# An antibody against ribosomal protein bS16, one side chain at a time

The surface this antibody covered on bS16, a protein of the bacterial small ribosomal subunit, included a loop rich in basic residues, strands bearing two tyrosines, a loop with proline and methionine, and one side of a helix.

The target sequence: MVKIRLKRMGKKRKPFYHVVVADARTARDGKIIDKVGTYDPMTTPSTINIDLEKVTTWIKNGAKPTETAKKLIDIAEKAGK

The starting antibody Fv: VH: EVQLVESGGGLIQPGGSLRLSCVVSGFTVSSYEMSWIRQAPGKGLEWVSVIYRVGITYYADSVKGRFTISRDSSQNTLYLQMNSLRAEDTAVYYCARGPSRFDAWGQGTLVTVSS VL: DIQMTQSPSPLSASVGDRVTITCQASQDIGNDLNWYQQKPGKAPKLLIHDTSKLQAGVPSRFSGSGSGTDFTFTISSLQPEDIATYYCQQHSYVPPTFGGGTKVEIK

Computed backbone of the complex, before any changes:
């Protein structure tokens, strides 16, 4: 099963996230299949960059977003409207 | 026109529970990272918890496992559920907008934990 | 956790004086330092973010400088309405942490 999830990157103490596609059986720090965006919660306002075409394609092909990834995708879709 | 209003504070015995509320106006609570920050009487400021736009939460070590931050977008309200309260939790509790740059604050609600 | 040490505390000064408050971080925090003003019975108010950037509506007599571990907050000419406690706060690391505060009083 392939998931779309947030992977914490950058300095250990200052959060920054990649939005990645990975096999659900892979450890959190394991191989990723694709990178589809970024989330920086520490900027004012927070910075969200999502490649919605990639995300749509992966979901069509059976990828399942986590709850946090789904919220991020929803925010990016509303901004595109 | 940004406004944050806390409520739910009061006097409680050790081991008790309280839920604090923070009703916001002038912005949508789920569109910002939101924090709770507390100040013991006559003391300085201590960050307590944050909820990010995407629902990720973090807690100060002193409250982890006892406090839960949450929000309700339909009520435009931020919450802090406080369980297993201790005397050292006595403070004015502020809600604040931001994870790091706290650019809007409520007026606070007092929680007193005493026998 | 990053400890933030403010000095002096308290501070007494006269109207018109230049007031300087220092803040020292226990580790390098780059420029990730904010300054807040808190008047008695009120919530804190953000004055300066990221070392030196004034919030909108904040008078130009307030300024900040520094980097790394050593930071300075200055009121160029103290006014009666500036009586308050001032806090520094780092945001380079989670949890964000505050200094102990500097209470500014009029002589």
């Amino acid at each position: 099963m392939v998931k779309i999830r947030l992977k914490r990157m950058g300095k250990k103490r200052k959060p920054f996230y990649h939005v990645v596609v990975a096999d659900a059986r892979t450890a959190r720090d394991g191989k990723i299949i694709d990178k589809v965006g970024t989330y920086d919660p520490m900027t004012t306002p927070s910075t969200i960059n999502i490649d919605l075409e990639k995300v749509t394609t992966w979901i069509k092909n059976g990828a399942k977003p986590t709850e946090t990834a789904k919220k991020l995708i929803d925010i990016a879709e509303k901004a595109g409207k | 026109e940004v406004q944050l209003v806390e409520s739910g504070g009061g006097l409680i015995q050790p081991g008790g529970s309280l839920r604090l509320s923070c009703v916001v106006s002038g912005f949508t609570v789920s569109s910002y990272e939101m924090s709770w920050i507390r100040q013991a009487p006559g003391k300085g400021l201590e960050w307590v918890s944050v909820i990010y736009r995407v629902g990720i939460t973090y807690y100060a070590d002193s409250v982890k496992g006892r406090f839960t931050i949450s929000r309700d977008s339909s009520q435009n309200t931020l919450y802090l559920q406080m369980n297993s309260l201790r005397a050292e939790d006595t403070a004015v509790y502020y809600c604040a907008r931001g994870p790091s740059r706290f650019d809007a604050w409520g007026q606070g609600t007092l929680v007193t934990v005493s026998s | 956790d990053i400890q933030m040490t403010q000095s002096p505390s308290p501070l007494s000064a006269s109207v018109g004086d230049r007031v300087t408050i220092t803040c020292q971080a226990s580790q390098d925090i780059g420029n990730d330092l904010n300054w807040y003003q808190q008047k008695p019975g009120k919530a804190p108010k953000l004055l300066i973010h990221d070392t030196s950037k004034l919030q909108a509506g904040v008078p130009s007599r307030f300024s900040g400088s520094g980097s790394g571990t050593d930071f300075t907050f200055t009121i160029s000419s103290l006014q009666p309405e500036d009586i308050a406690t001032y806090y520094c706060q780092q945001h380079s690391y989670v949890p964000p942490t505050f200094g102990g505060g500097t209470k500014v009083e009029i002589k």

All structures and binding effects here were computed, and none was measured. Numbering runs sequentially along each chain. Antibody residues are marked heavy or light, and unmarked residues belong to the target.

## Around Tyr39 and the basic loop

Round 1 combined heavy E33L and D103Q. Heavy Glu33 had hydrogen-bonded to Tyr39 and rested against Pro41, while heavy Asp103 only grazed Thr44. The modelled interface deteriorated sharply, and no reliable pose emerged. Leucine cannot make that hydrogen bond, a plausible cause, though the mutations were not separated.

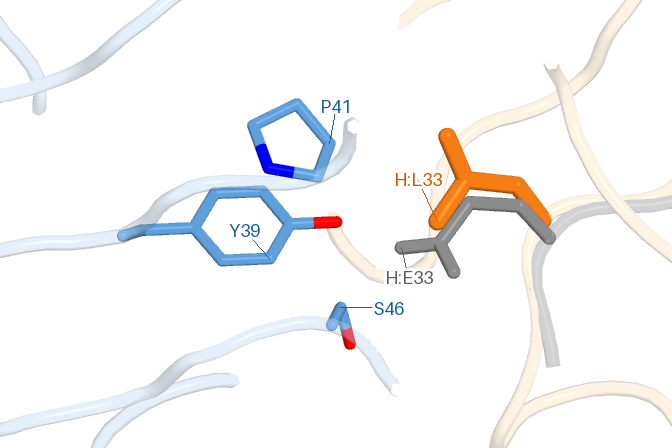
Heavy E33L overlaid on the earlier pose near Tyr39, Pro41 and Ser46, with the old side chain gray, the new one orange and target residues blue. Throughout, dashed lines are the polar contacts of just the one model drawn; the text goes by what most predictions agree on, which may be fewer bonds.

In round 2, heavy R101M and light Y93F replaced residues lying against Thr44 and Arg13, respectively. The pair was expected to reduce affinity. Both contacts survived, and heavy Glu33 gained a hydrogen bond to Ser46, so the contacts left the decline unexplained.

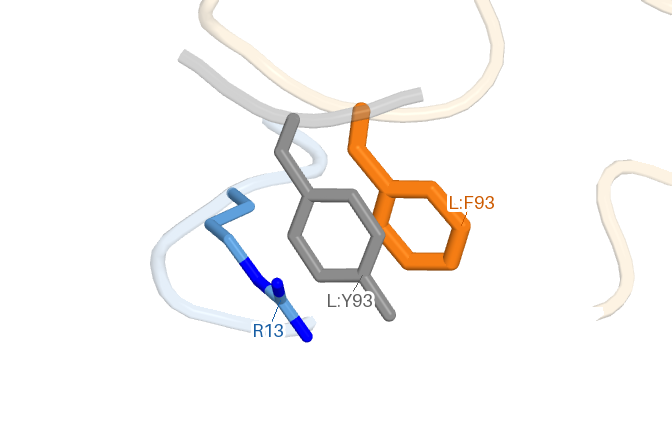
Light Y93F beside Arg13.

Round 3 tried heavy V54W and D103M. Heavy Val54 had nestled among Tyr39, Thr68, Lys71 and Leu72, with heavy Asp103 at the fringe by Thr44. A large drop in affinity was predicted, and the antibody could not be placed with confidence. Tryptophan was probably too bulky, although both variants lacking heavy Asp103 had now lost their pose.

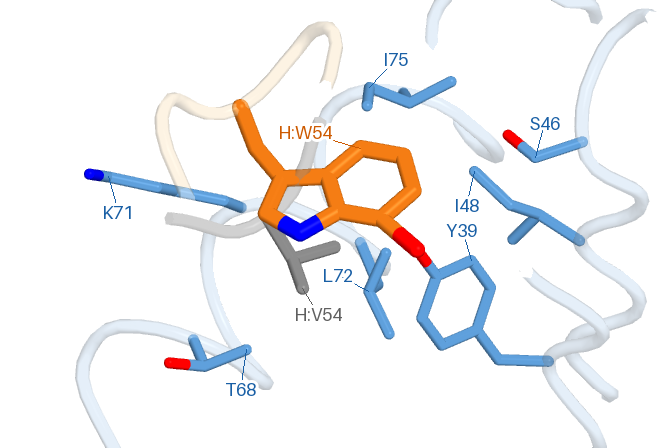
Heavy V54W among Tyr39, Thr68, Lys71 and Leu72.

Round 4 brought light S92G and V94L. The serine had brushed Arg13 and Lys14, and the valine had sat on Pro15. The modelled interface improved, making this the best design so far. Light Gly92 formed a backbone-to-backbone hydrogen bond with Lys14, light Leu94 stayed on Pro15, and light Tyr93 reached Lys12. Glycine's flexibility and leucine's extra reach may both have helped.

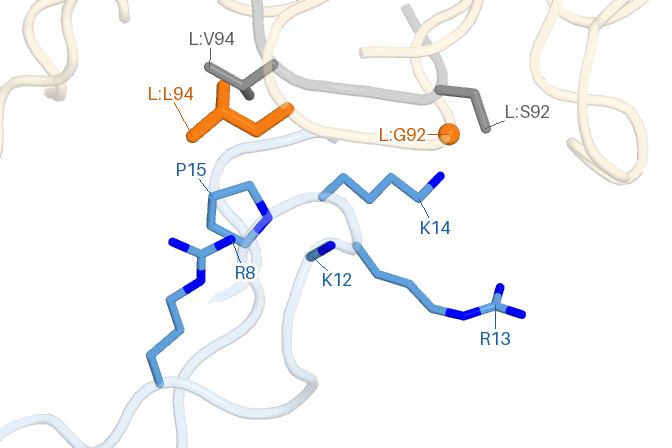
Light S92G and V94L along Lys12, Arg13, Lys14 and Pro15.

Round 5 paired heavy Y52V, at a tyrosine touching Pro15, Tyr17 and Pro41, with light L94D, at the leucine on Pro15. The modelled interface deteriorated badly. Heavy Val52 retained only Pro41, while light Asp94 left Pro15 for Lys14 and the Arg13 backbone. Hydrogen bonds from heavy Glu33 to Tyr39 and heavy Tyr58 to Arg8 also vanished. Uncovering Pro15 from both sides perhaps unsettled the fit.

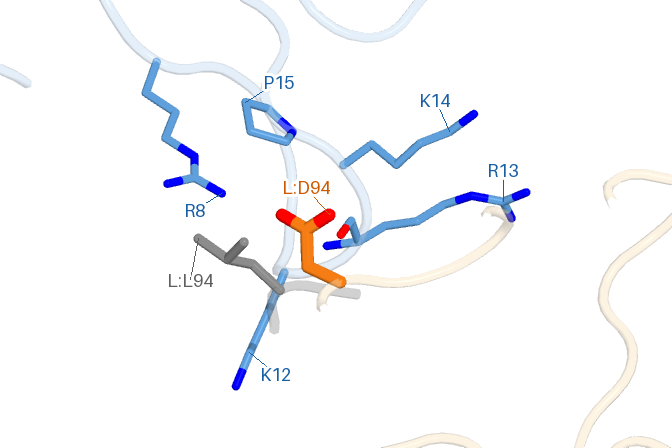
Light L94D near Arg13, Lys14 and Pro15.

## CDR-H2 and its neighbours

Heavy Y52L and R53I came in round 6. The tyrosine still spanned Pro15, Tyr17 and Pro41, and the arginine hydrogen-bonded to Ser46 and leaned on Ile75. These mutations were expected to enhance affinity and were carried forward. Heavy Leu52 touched Pro41, while heavy Ile53 made only glancing contacts. Heavy Glu33 picked up Ser46 and light Leu94 bonded to the Arg13 backbone, but light Asp32 and Gly92 lost their bonds to Lys14. The contacts did not clearly explain the gain, though removing a positive charge near Lys71 may have contributed.

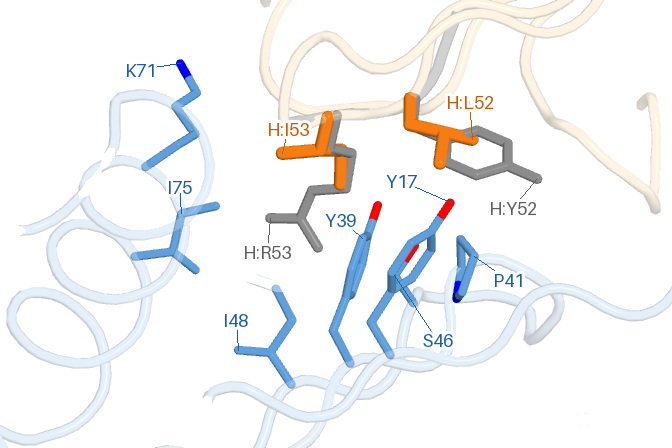
Heavy Y52L and R53I near Tyr17, Pro41, Ser46 and Ile75.

Round 7 reversed one mutation with heavy L52Y and added light Y93D. The leucine had contacted Pro41, and the light tyrosine Arg13 and Lys14. Predicted affinity fell steeply. Heavy Tyr52 regained Pro15 and Tyr17, and light Asp32 recovered its salt bridge to Lys14, but light Asp93 scarcely reached Arg13. Aspartate may have been too short to replace the ring's packing.

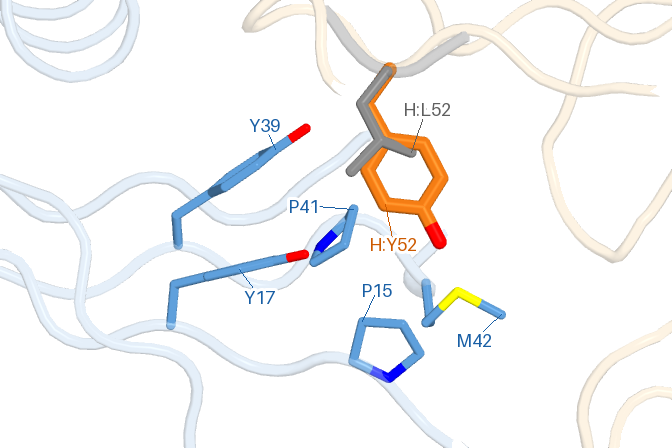
Heavy L52Y near Pro15, Tyr17 and Pro41.

Round 8 put valine at the same two sites, facing Pro41 and the Arg13–Lys14 pair, through heavy L52V and light Y93V. The modelled interface deteriorated. Heavy Val52 kept Pro41, but light Val93 held only Lys14, again suggesting that a short side chain served Arg13 poorly.

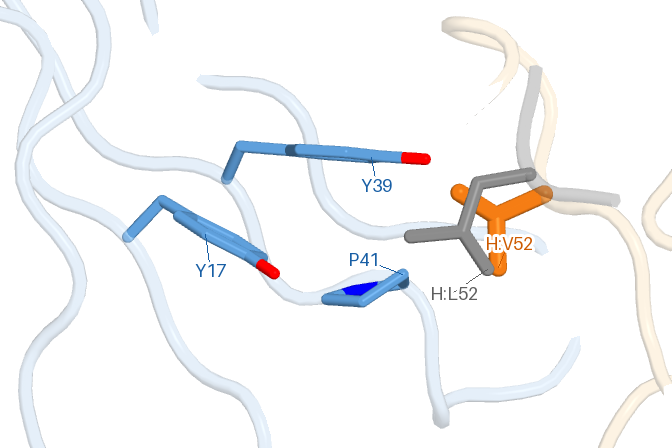
Heavy L52V near Tyr17, Tyr39 and Pro41.

In round 9, heavy Y58H altered a tyrosine that packed against Pro15 and hydrogen-bonded to Tyr17, while light H91Y altered a residue without a stable target contact. This was expected to reduce affinity greatly. Heavy His58 merely skimmed Tyr17, as light Tyr91 did Met42. The smaller histidine apparently could not do both of the tyrosine's jobs.

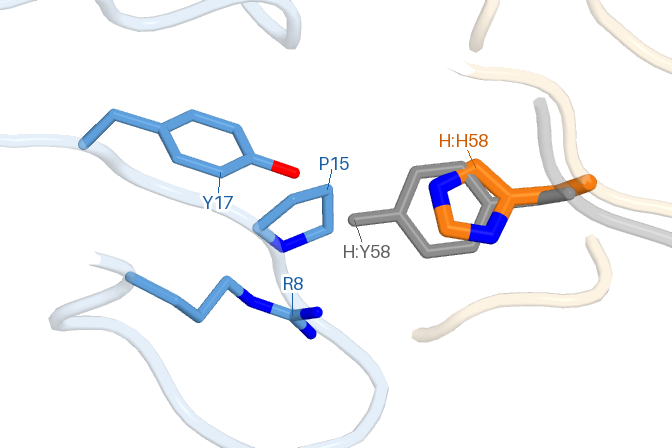
Heavy Y58H beside Arg8, Pro15 and Tyr17.

Round 10 introduced heavy S30R and I56N. The serine had no lasting contact, whereas the isoleucine lay against Tyr17. The modelled interface deteriorated severely, leaving no trustworthy pose. Losing nonpolar packing on Tyr17 or adding positive charge near a basic surface could each have been responsible.

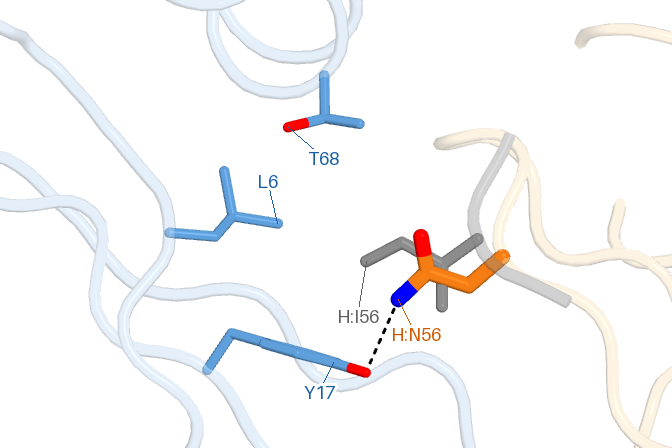
Heavy I56N near Leu6, Tyr17 and Thr68.

Round 11 tested heavy Y58T and R101T, replacing the tyrosine on Pro15 and Tyr17 and the arginine on Thr44. The expected effect was reduced affinity. Heavy Thr58 had no persistent contact, and heavy Thr101 hardly met Thr44. Both were probably too short.

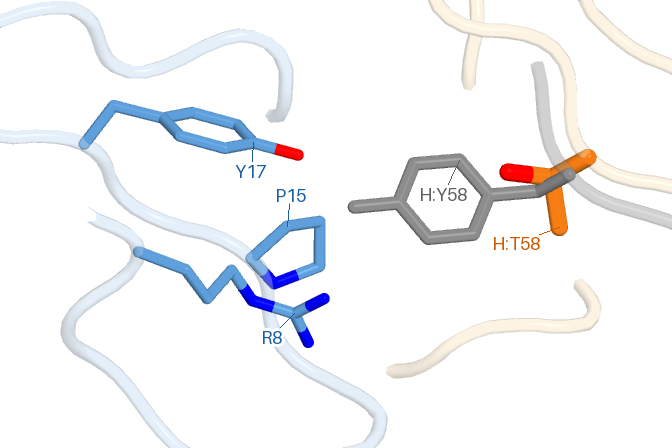
Heavy Y58T beside Arg8, Pro15 and Tyr17.

Round 12 made heavy I53L and V54I. The isoleucine had loosely bordered Tyr39, Ser46, Lys71 and Ile75, and the valine had fitted against Tyr39, Thr68 and Leu72. Conservative as the mutations were, the modelled interface deteriorated sharply. Heavy Leu53 gained packing and a backbone hydrogen bond with Tyr39, and heavy Ile54 kept valine's partners. Those contacts offered no explanation, though crowding at heavy 54 would also fit the tryptophan result.

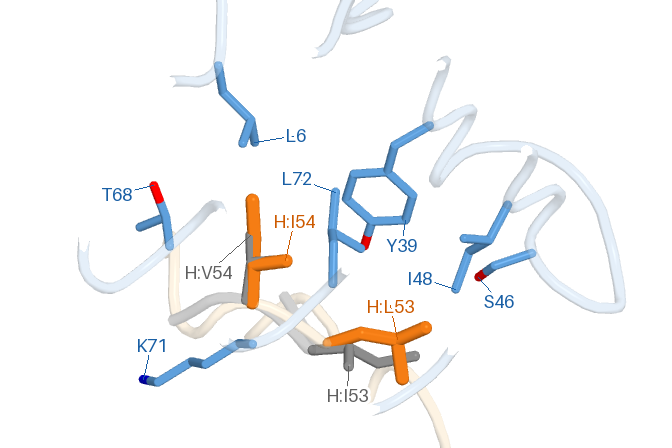
Heavy I53L and V54I near Tyr39, Ser46, Thr68 and Leu72.

## The CDR3 loops and the Pro41 region

Round 13 combined light Y93E, at the tyrosine against Arg13 and Lys14, with light P96L, at a proline with no regular target contact. The modelled interface improved, and this became the best design so far. Light Glu93 both packed against Arg13 and formed a salt bridge with it, and light Asp32 again paired with Lys14. Glutamate, one carbon longer than aspartate, seemed to supply both reach and charge. Light Leu96 stayed clear of the target but might have helped by reshaping the loop.

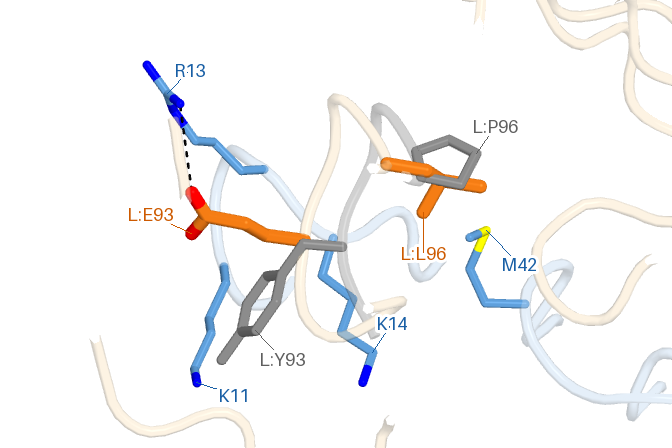
Light Y93E and P96L with Lys11, Arg13, Lys14 and Met42.

In round 14, heavy P99F replaced the proline on Met42, and heavy F102Y changed a residue without a consistent contact. The modelled interface held roughly level, so neither was kept. Heavy Phe99 spread across Pro15, Pro41 and Met42, and heavy Arg101 bonded to the Thr44 backbone. The extra contacts brought no evident advantage.

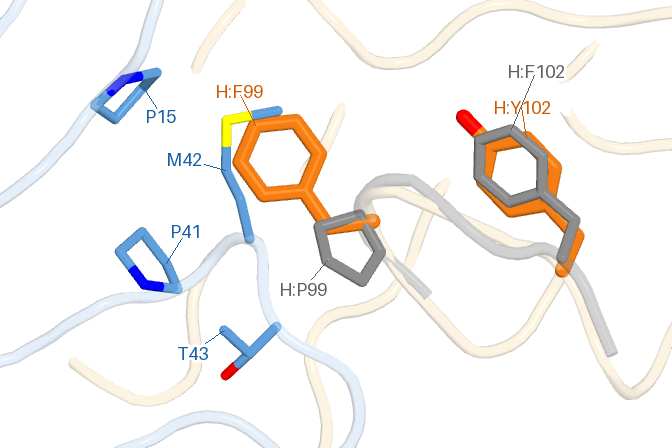
Heavy P99F and F102Y near Pro15, Pro41 and Met42.

Round 15 applied heavy E33T and I56W. The glutamate had hydrogen-bonded to Tyr39 and Ser46 and touched Pro41, while the isoleucine covered Tyr17. The pair was expected to reduce affinity substantially. Heavy Thr33 kept only Ser46. Heavy Trp56 added Leu6 and Thr68, but heavy Tyr58 lost a hydrogen bond to Arg8. The broader packing apparently could not offset the missing polar bonds.

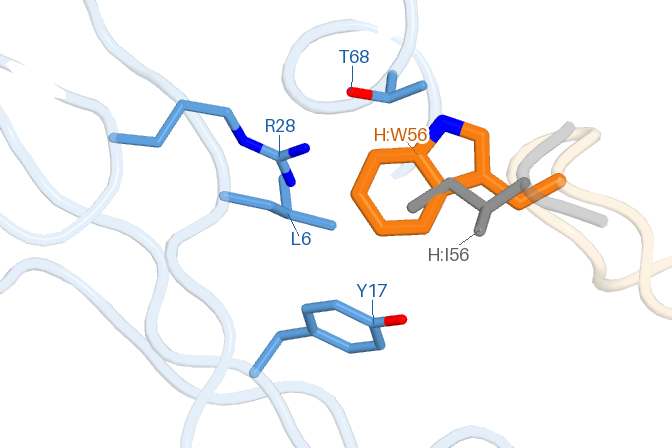
Heavy I56W near Leu6, Tyr17 and Thr68.

Heavy P99E and R101H, in round 16, changed the residues resting on Met42 and Thr44. The modelled interface deteriorated markedly. Heavy Glu99 touched Pro15 instead, heavy His101 only grazed Met42 and Thr44, and light Leu94 lost Pro15. A carboxylate was probably ill suited to this nonpolar patch.

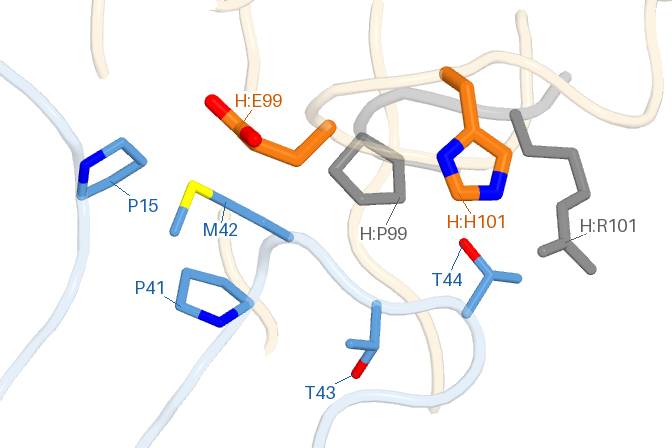
Heavy P99E and R101H near Pro15, Met42 and Thr44.

## The whole interface

The best design overall came from round 13 and carried heavy Y52L and R53I with light S92G, Y93E, V94L and P96L. Its modelled interface was confidently placed and much improved over the start.

Its sequence: VH: EVQLVESGGGLIQPGGSLRLSCVVSGFTVSSYEMSWIRQAPGKGLEWVSVILIVGITYYADSVKGRFTISRDSSQNTLYLQMNSLRAEDTAVYYCARGPSRFDAWGQGTLVTVSS VL: DIQMTQSPSPLSASVGDRVTITCQASQDIGNDLNWYQQKPGKAPKLLIHDTSKLQAGVPSRFSGSGSGTDFTFTISSLQPEDIATYYCQQHGELPLTFGGGTKVEIK

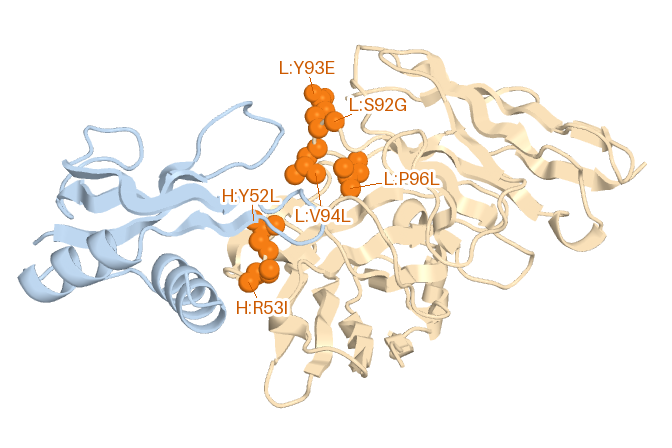
The final complex, with the target pale blue, the antibody pale orange and side chains differing from the start as orange spheres.

## What bS16 wants from a binder

Since mutations came in pairs, preferences at single positions remain inferences. Along the basic loop, the predictions favored acids able to reach their partners: light Glu93 and Asp1 for Arg13, and light Asp32 for Lys14. Pro15 suited a nonpolar neighbour, light Leu94.

At the centre, they favored heavy Glu33 for hydrogen bonds to Tyr39 and Ser46, and heavy Tyr58 for those to Arg8 and Tyr17. Aliphatic side chains supplied the packing: heavy Leu52 on Tyr17 and Pro41, heavy Ile56 on Tyr17, and compact heavy Val54 between Tyr39 and the helix, with heavy Ile53 alongside. Heavy Pro99 covered Met42, and the long heavy Arg101 reached Thr44.

The predictions argued against enlarging heavy 54, shortening heavy 33 or 58, replacing heavy Asp103, using short side chains at light 93, or putting acids against Pro15 and Met42. Extra contacts alone were no guarantee of better predicted affinity.